# Fitting a helical minibinder to an ABC transporter ATPase

Let's begin with a histidine. It sits on a helix of our target, and its ring can donate a hydrogen bond, accept one, or offer a flat face to a neighbour. The target is the ATPase component of an ABC-type antimicrobial peptide transport system.

Here is its sequence: MDTPPTSHPASPTTPGPVTPGPGTPSSSATTTTAPAVCARGLTRAYGRGDAQVHALRGVDVDFASGAFAAIMGPSGSGKSTLMHCLAGLDAPTSGSVRIGGTEITGLDDTALTRLRRDRVGFVFQAFNLVPTLTAEQNIVLPLELAGRAPDRAWLDEITRTLGLADRLGHRPHELSGGQQQRVAVARALLTRPDVVFGDEPTGNLDTATSAEVLGLLRRSAREMGQTVIMVTHDPVAASAADRVVLLADGRLAGELVDPTVESVTAALTALSAPAEGGVR

And here is our starting minibinder, 93 residues long: DFEERLREFERALRELERKLEDNDDELNEDELSDAYHEAREALLEAASSNDDDDDIDEDDRDRYDILVDRLMVLEIRLAERKRRRRRRRRRRR

Predicted starting complex, target first:
Amino acid sequence: MDTPPTSHPASPTTPGPVTPGPGTPSSSATTTTAPAVCARGLTRAYGRGDAQVHALRGVDVDFASGAFAAIMGPSGSGKSTLMHCLAGLDAPTSGSVRIGGTEITGLDDTALTRLRRDRVGFVFQAFNLVPTLTAEQNIVLPLELAGRAPDRAWLDEITRTLGLADRLGHRPHELSGGQQQRVAVARALLTRPDVVFGDEPTGNLDTATSAEVLGLLRRSAREMGQTVIMVTHDPVAASAADRVVLLADGRLAGELVDPTVESVTAALTALSAPAEGGVR
Amino acid sequence: DFEERLREFERALRELERKLEDNDDELNEDELSDAYHEAREALLEAASSNDDDDDIDEDDRDRYDILVDRLMVLEIRLAERKRRRRRRRRRRR
Repeated sequence: MDTPPTSHPASPTTPGPVTPGPGTPSSSATTTTAPAVCARGLTRAYGRGDAQVHALRGVDVDFASGAFAAIMGPSGSGKSTLMHCLAGLDAPTSGSVRIGGTEITGLDDTALTRLRRDRVGFVFQAFNLVPTLTAEQNIVLPLELAGRAPDRAWLDEITRTLGLADRLGHRPHELSGGQQQRVAVARALLTRPDVVFGDEPTGNLDTATSAEVLGLLRRSAREMGQTVIMVTHDPVAASAADRVVLLADGRLAGELVDPTVESVTAALTALSAPAEGGVR
Repeated sequence: DFEERLREFERALRELERKLEDNDDELNEDELSDAYHEAREALLEAASSNDDDDDIDEDDRDRYDILVDRLMVLEIRLAERKRRRRRRRRRRR
């Protein structure tokens, strides 16, 4: 099959005006900012041969700067895998991830280490506080491990906002579970990260205490401009977020804006049910 | 000194990584907890030496930073492992 020559015009490859990227505000969208975290075509496969598991099967997702978002889905949906890839903890099989405009896909280990140290915070379901250190010592630990001193004004603001000012000299065994999680949140915020990831951050707490911690996470986003992305299986926790991203079988399955417990529960039920006929 | 404490931290992390990759979940849980605690204590000892930064070269600082980051990654994996174990027990009941 011959093809018409493309020699007309032989060197027209000078690009025309560059189409703005997703992080460039257009004149019609001047109120939008670049997302704090985004993924494109994100896949992740584990194992070899017949035992290979495809945890992510092509995910495109944006997380707005300064917003509190939740990732949800049934067991095995890929939500933890997605969080790990977004945080640079696991290398995707293909696709790309950006944090704060930086392409993290393909960074070497040293660059990823520095990115996570400086620009990513974590809040775990287990508090992971060092039991021999005070609350203040636990909060400043990431900077201390980096050989850096904390910004005192910022430390004071964080601990005051999170209701810890009277507890800074206490060790973890002297704190309630909710107070321990507030210490963990303070620790995550201290480095002024581009994003804080929460992995079931209220899973060890009773209902009332969970609501308090989730409220603090939401206030961190709304009052301090902190981007927060939480993985959870709990519809009540997800309803505290501004947005819920739904995952099923390694793919985006939808999203909810301004979620309620009812809307989250209904969406999860729909994801777990057969297409129809079986619904009751 | 710092270099020695860094080697001990790396040894403890390698031990934790090895145990975490073991397939024998039931026999491994107490050993994982012990290995994690040992790695955390080694981190604190290395961190105290890092405060004496006059003699520490750039390669050792980079290696220390990498090891600190690896411990954080392992903490996340330990939390995920606990959730998978809870889900398997719930399904078998």

Every structure and outcome I describe is a computed prediction, plausible but untested by experiment. Each variant is made from, and compared with, the best design so far, which I call the template. Changes always refer to the binder.

## 1. I66L+V73T

We start in the binder's third helix, swapping isoleucine for leucine and valine for threonine. I can't tell you what the old residues touch, because the starting design has no reliable placement on the target. The pair is predicted to be deleterious. The variant has no reliable placement either, so contacts can't explain why.

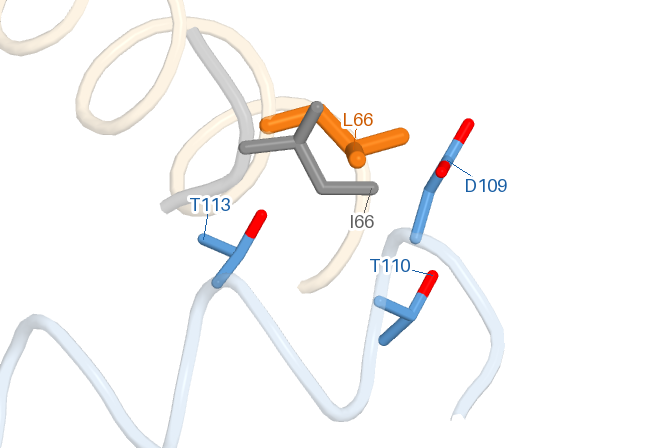
I66L near target Asp109, Thr110 and Thr113, with the old side chain gray, the new one orange and target residues blue. In every panel, a dashed line is a polar contact in that particular model; the description keeps to bonds found in a majority of the models.

## 2. L44V+R83F

Next, binder Leu44 in helix 2 shrinks to valine, and Arg83 in helix 3 becomes aromatic. Neither has known partners. Predicted affinity falls, and the binder's position remains uncertain.

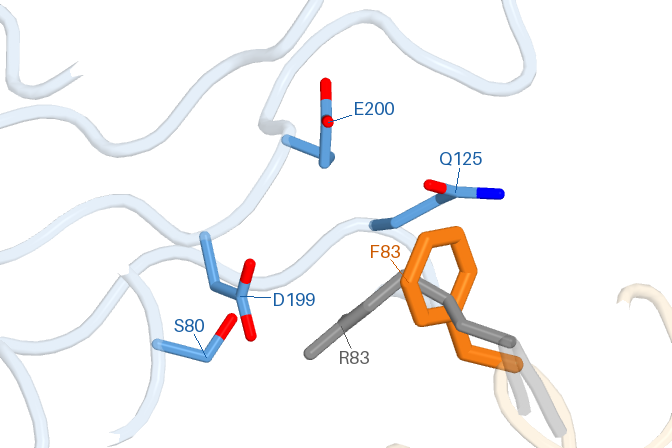
R83F with target Ser80, Gln125, Asp199 and Glu200.

## 3. L43Y+I66N+M72L

Here three hydrophobic binder residues, their contacts unknown, give way to tyrosine, asparagine and leucine. The result is a predicted loss, and without a trustworthy complex we can't trace its cause.

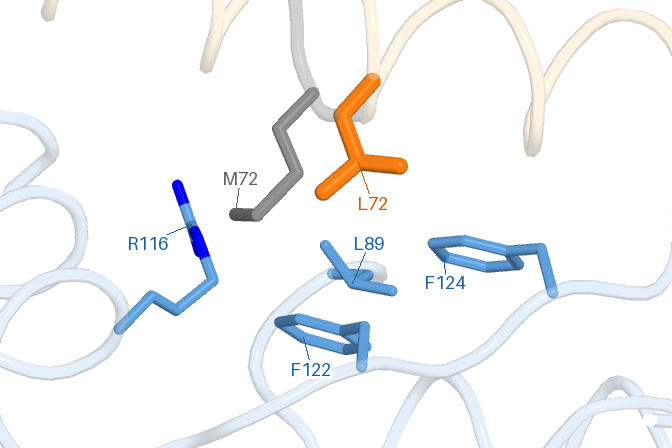
M72L among target Leu89, Arg116, Phe122 and Phe124.

## 4. D69R

Now take a single charge reversal at binder Asp69, on helix 3 of the same unplaced template. It is predicted to be deleterious. This position may prefer an acid to a base, though the variant gives no dependable contacts to support that.

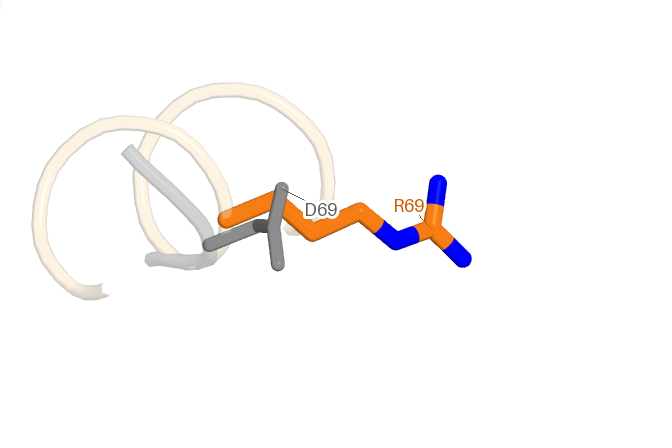
D69R, with the old binder laid onto the new pose and no target residue near enough to draw.

## 5. Y64L+E75R

Still in helix 3, binder Tyr64 loses its ring and Glu75 turns positive. Their original partners are undefined. Predicted affinity drops, and no convincing arrangement emerges to tell us which change matters.

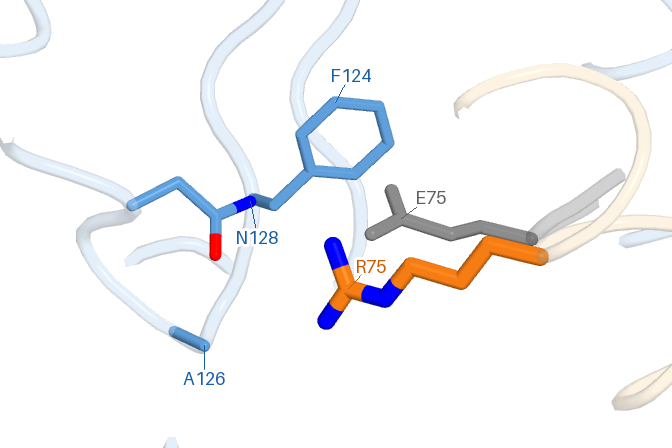
E75R near target Phe124, Ala126 and Asn128, with the old binder laid onto the new pose.

## 6. I66E+V68S+E80Y

This variant makes binder Ile66 and Val68 polar and replaces the acid Glu80 with tyrosine, all in helix 3 and without established contacts. Together they bring a predicted loss, with the interface still unresolved.

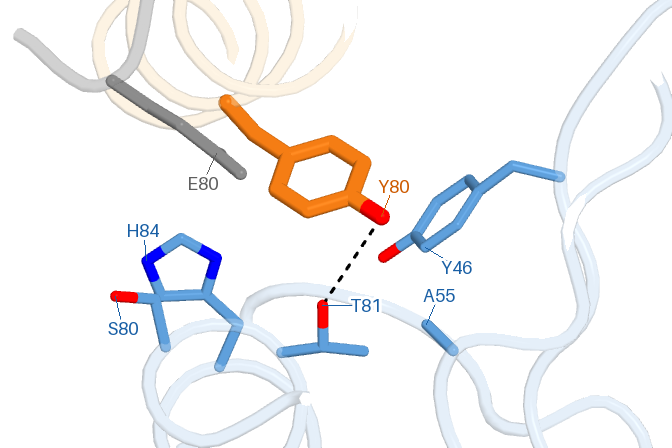
E80Y near target Tyr46, Ser80, Thr81 and His84.

## 7. I76R+R83Q

Suppose helix 3 gains a positive charge at Ile76 and loses one at Arg83, again with no starting contacts to guide us. The combination is predicted to be deleterious, and its geometry is too doubtful to interpret.

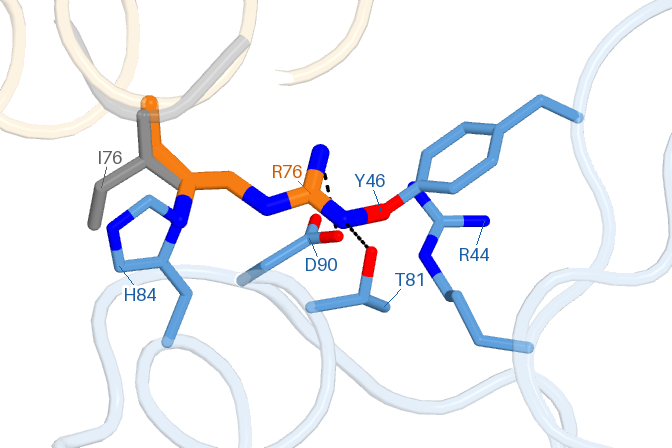
I76R near target Tyr46, His84 and Asp90, with the old binder laid onto the new pose.

## 8. D51E+E75K

Two binder acids with unknown partners change: Asp51 in helix 2 lengthens, and Glu75 becomes lysine. Predicted affinity falls, with no settled complex. Both positive replacements at 75 accompany losses, but neither comes alone.

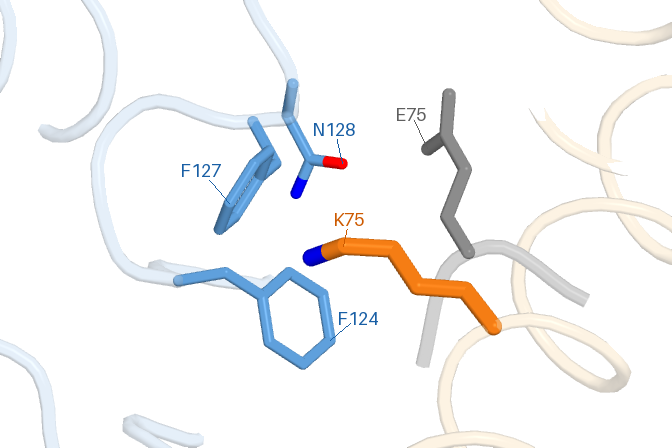
E75K beside target Phe124, Phe127 and Asn128.

## 9. A47Y+V73G+R83F

Rings replace binder Ala47 in helix 2 and Arg83 in helix 3, while Val73 becomes glycine. None has an assigned contact. We get a predicted loss and no credible placement. Glycine may destabilize the helix, although this variant doesn't isolate it.

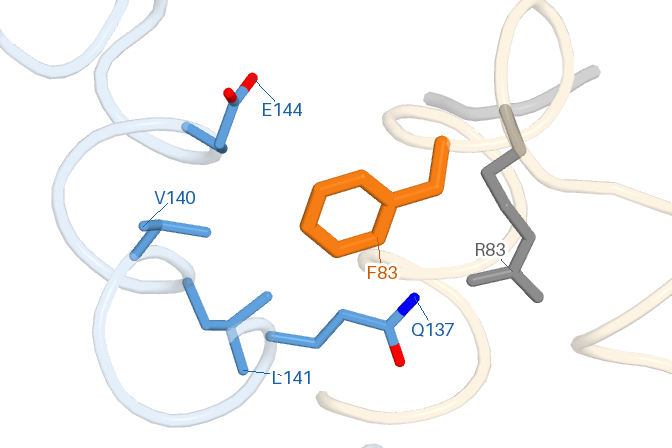
R83F near target Gln137, Val140, Leu141 and Glu144, with the old binder laid onto the new pose.

## 10. R77F

Binder Arg77, another helix 3 residue without known partners, becomes phenylalanine. Predicted affinity rises sharply, and this variant becomes the template.

We now have a defined complex, with binder Phe77 resting against target His84, our opening histidine. Because the change comes alone, it earns the credit. A plausible reason is that a flat, nonpolar ring suits this surface better than a flexible, charged side chain that is costly to take out of water.

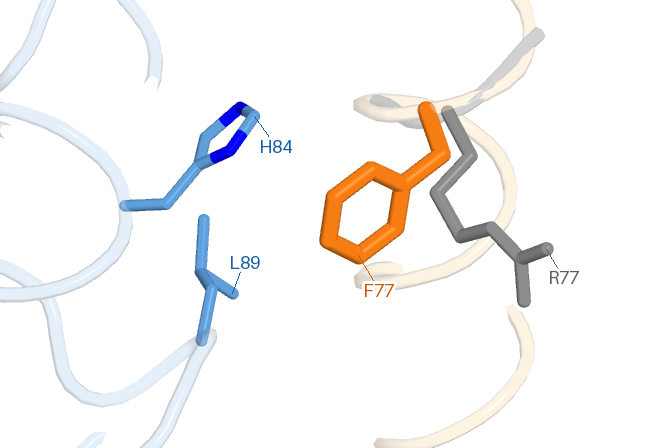
R77F beside target His84 and Leu89.

## 11. R40Q+Y64K

Binder Arg40, in helix 2, hydrogen-bonds to the backbone of target Asn128, and binder Tyr64 leans on target Leu145. They become glutamine and lysine. The pair is predicted to be beneficial, and we carry both forward.

Binder Gln40 bonds to the backbone of target Leu129 and touches Val130, while binder Lys64 bonds to the backbone of target Leu145. Lysine's amine is a natural donor for an exposed carbonyl. Elsewhere, binder Leu44, Asp65 and Glu75 gain packing against target Leu133, Arg117 and Asn128, respectively, while binder Val73 leaves target Arg116. The helices may be seating better overall, but we can't divide the credit.

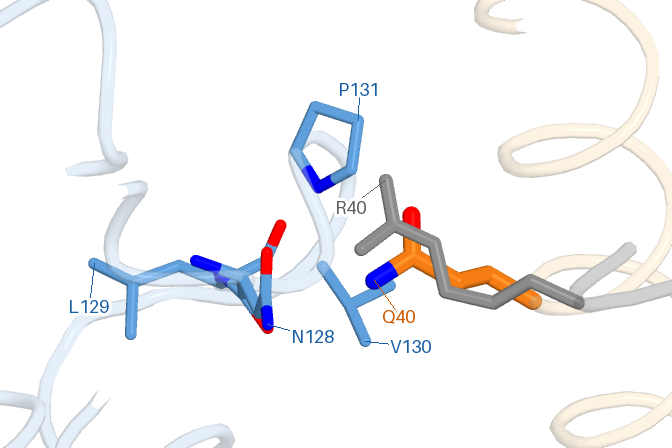
R40Q alongside target Asn128, Leu129, Val130 and Pro131.

## 12. V68F

Binder Val68, in helix 3, also sits against target Leu145. What happens with phenylalanine here? Predicted affinity falls steeply, and the binder loses its defined position. Both side chains are hydrophobic, so the likely problem is a ring too large for the space.

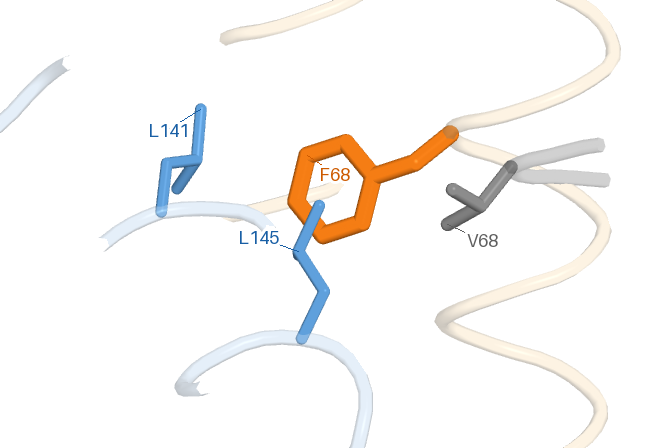
V68F near target Leu141 and Leu145, with the variant laid onto the earlier design's pose.

## 13. Y36Q+D69H+I76Y

In the template, Tyr36 of helix 2 touches target Asn128. Binder Asp69 hydrogen-bonds to target Thr113 and forms a salt bridge with Arg116, and binder Ile76 nestles among target Leu89, Phe122 and Phe124. Changing all three is predicted to be strongly deleterious.

No reliable complex remains. Histidine probably forfeits the salt bridge, and tyrosine may crowd a hydrophobic patch with its ring and hydroxyl, but these effects can't be separated.

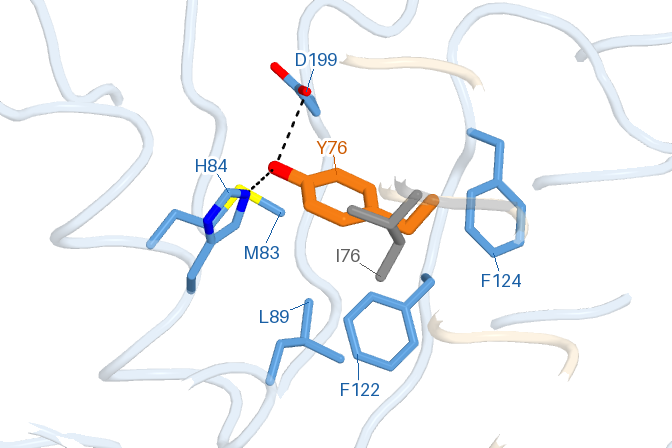
I76Y among target His84, Leu89, Phe122 and Phe124.

## 14. D65E+D69V

Binder Asp65 and Asp69, a turn apart on helix 3, pair with target Arg117 and Arg116, respectively. One lengthens and the other turns nonpolar. The predicted loss is large, and the placement becomes uncertain. Valine can't make aspartate's polar interactions, and glutamate may hold its charge too far out; either could contribute.

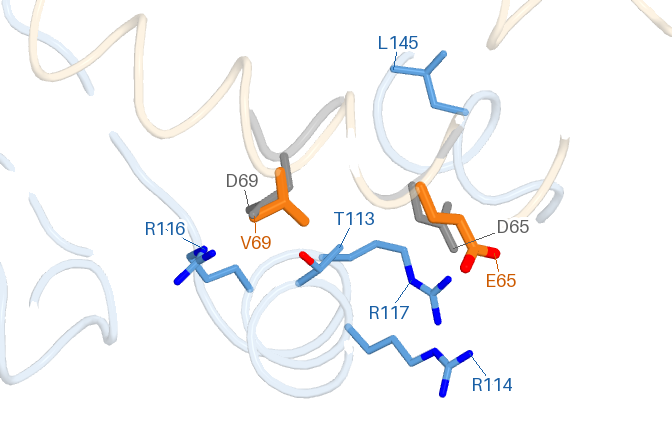
D65E+D69V near target Thr113, Arg116 and Arg117, with the variant laid onto the earlier design's pose.

## 15. H37M+V73F+R86L

Binder His37, in helix 2, contacts target Pro131. In helix 3, Val73 meets target Leu89, and Arg86 only grazes target Gln125 and Asn204. With methionine, phenylalanine and leucine in their places, predicted affinity falls sharply.

Binder Met37 now touches target Thr132, Leu86 has no lasting partner, and Phe73 reaches target Leu89, Phe122 and Phe124. But the binder shifts. Its Ile76 picks up target His84, while its Asp65, Met72 and Glu75 lose packing against target Arg117, Arg116 and Phe124, respectively. Perhaps the larger ring gains its contacts at its neighbours' expense, though the other changes may share the blame.

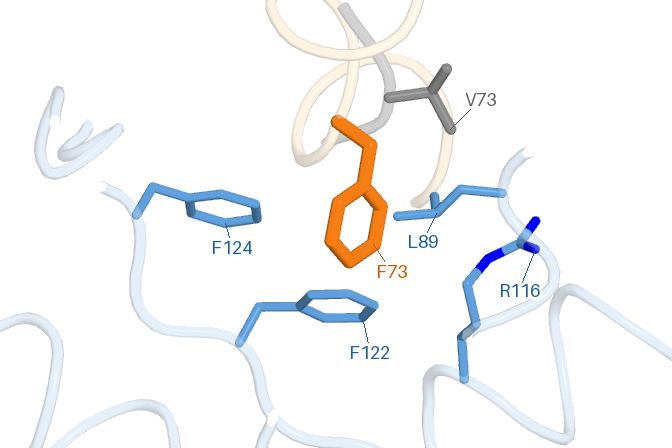
V73F among target Leu89, Arg116, Phe122 and Phe124.

## 16. E41R+D65E+E75W

Three binder acids change here. Glu41, in helix 2, brushes target Thr132, Asp65 pairs with target Arg117, and Glu75 lies against target Phe124 and Asn128. The set is predicted to be strongly deleterious, leaving no dependable interface. Tryptophan's bulk is one suspect. D65E is another, since it appears in two large losses, though never alone.

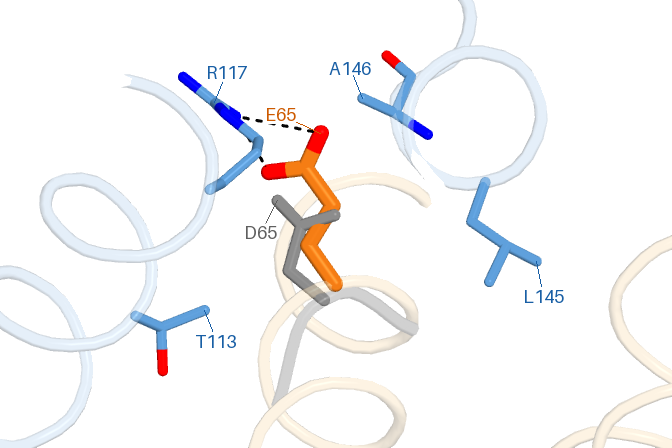
D65E near target Thr113, Arg117, Leu145 and Ala146.

## 17. L20Y+D22E+Y36K

Binder Leu20 and Asp22, in helix 1, make no persistent contact with the target, whereas Tyr36 rests against target Asn128. They become tyrosine, glutamate and lysine. The result is a predicted gain, and all three enter the template.

The helix 1 positions still have no steady partners. Binder Lys36 hydrogen-bonds to target Asn128, as binder Glu75 now does, and binder Val73 regains target Arg116. Meanwhile, binder Gln40 lets go of target Leu129 and Val130, and binder Leu44 also leaves Val130. Asparagine can both donate and accept hydrogen bonds, so giving it two partners may outweigh those losses. We can't exclude an indirect contribution from helix 1.

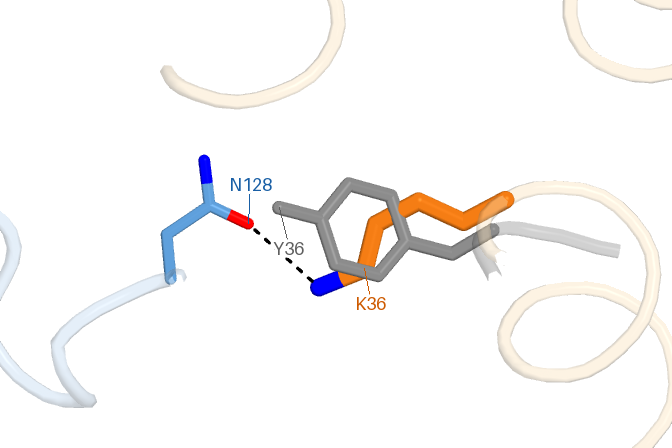
Y36K beside target Asn128.

## What this target wants

Variant 17 is the best design overall, with a large predicted gain over the start. It carries L20Y+D22E+Y36K+R40Q+Y64K+R77F.

Its sequence is: DFEERLREFERALRELERKYEENDDELNEDELSDAKHEAQEALLEAASSNDDDDDIDEDDRDRKDILVDRLMVLEIFLAERKRRRRRRRRRRR

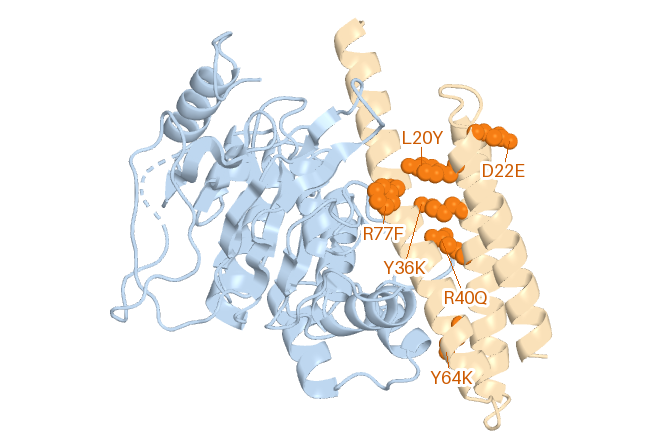
The final complex, with the target pale blue, the binder pale orange and side chains that differ from the start as orange spheres.

The predictions favor an interface carried mainly by helix 3. Its hydrophobic face, Met72, Val73, Ile76 and Phe77, covers the patch formed by target His84, Leu89, Phe122 and Phe124. Phenylalanine at 77 has the clearest support, as the only beneficial change tested alone. Binder Leu43 and Val68 add aliphatic contacts with target Leu145, while binder His37 and Leu44 meet target Pro131 and Leu133.

Around that face, the modelled complex favors complementary polar groups. Binder Asp62, Asp65 and Asp69 pair with target Arg114, Arg117 and Arg116, respectively. Binder Arg83 pairs with target Asp199, perhaps offsetting the nearby negative charge of binder Glu80, which hydrogen-bonds to target His84. Binder Lys36 and Glu75 engage target Asn128, and binder Lys64 reaches the backbone of target Leu145.

What should we avoid? The clearest warning is against a large ring at binder position 68. Variants with several changes also argue, less directly, against aromatic bulk at 73, 75 and 76, and against disturbing the aspartates at 65 and 69. So the predictions favor a ring against the target's histidine, moderately sized hydrophobic side chains beside it, and short acids facing the target's arginines.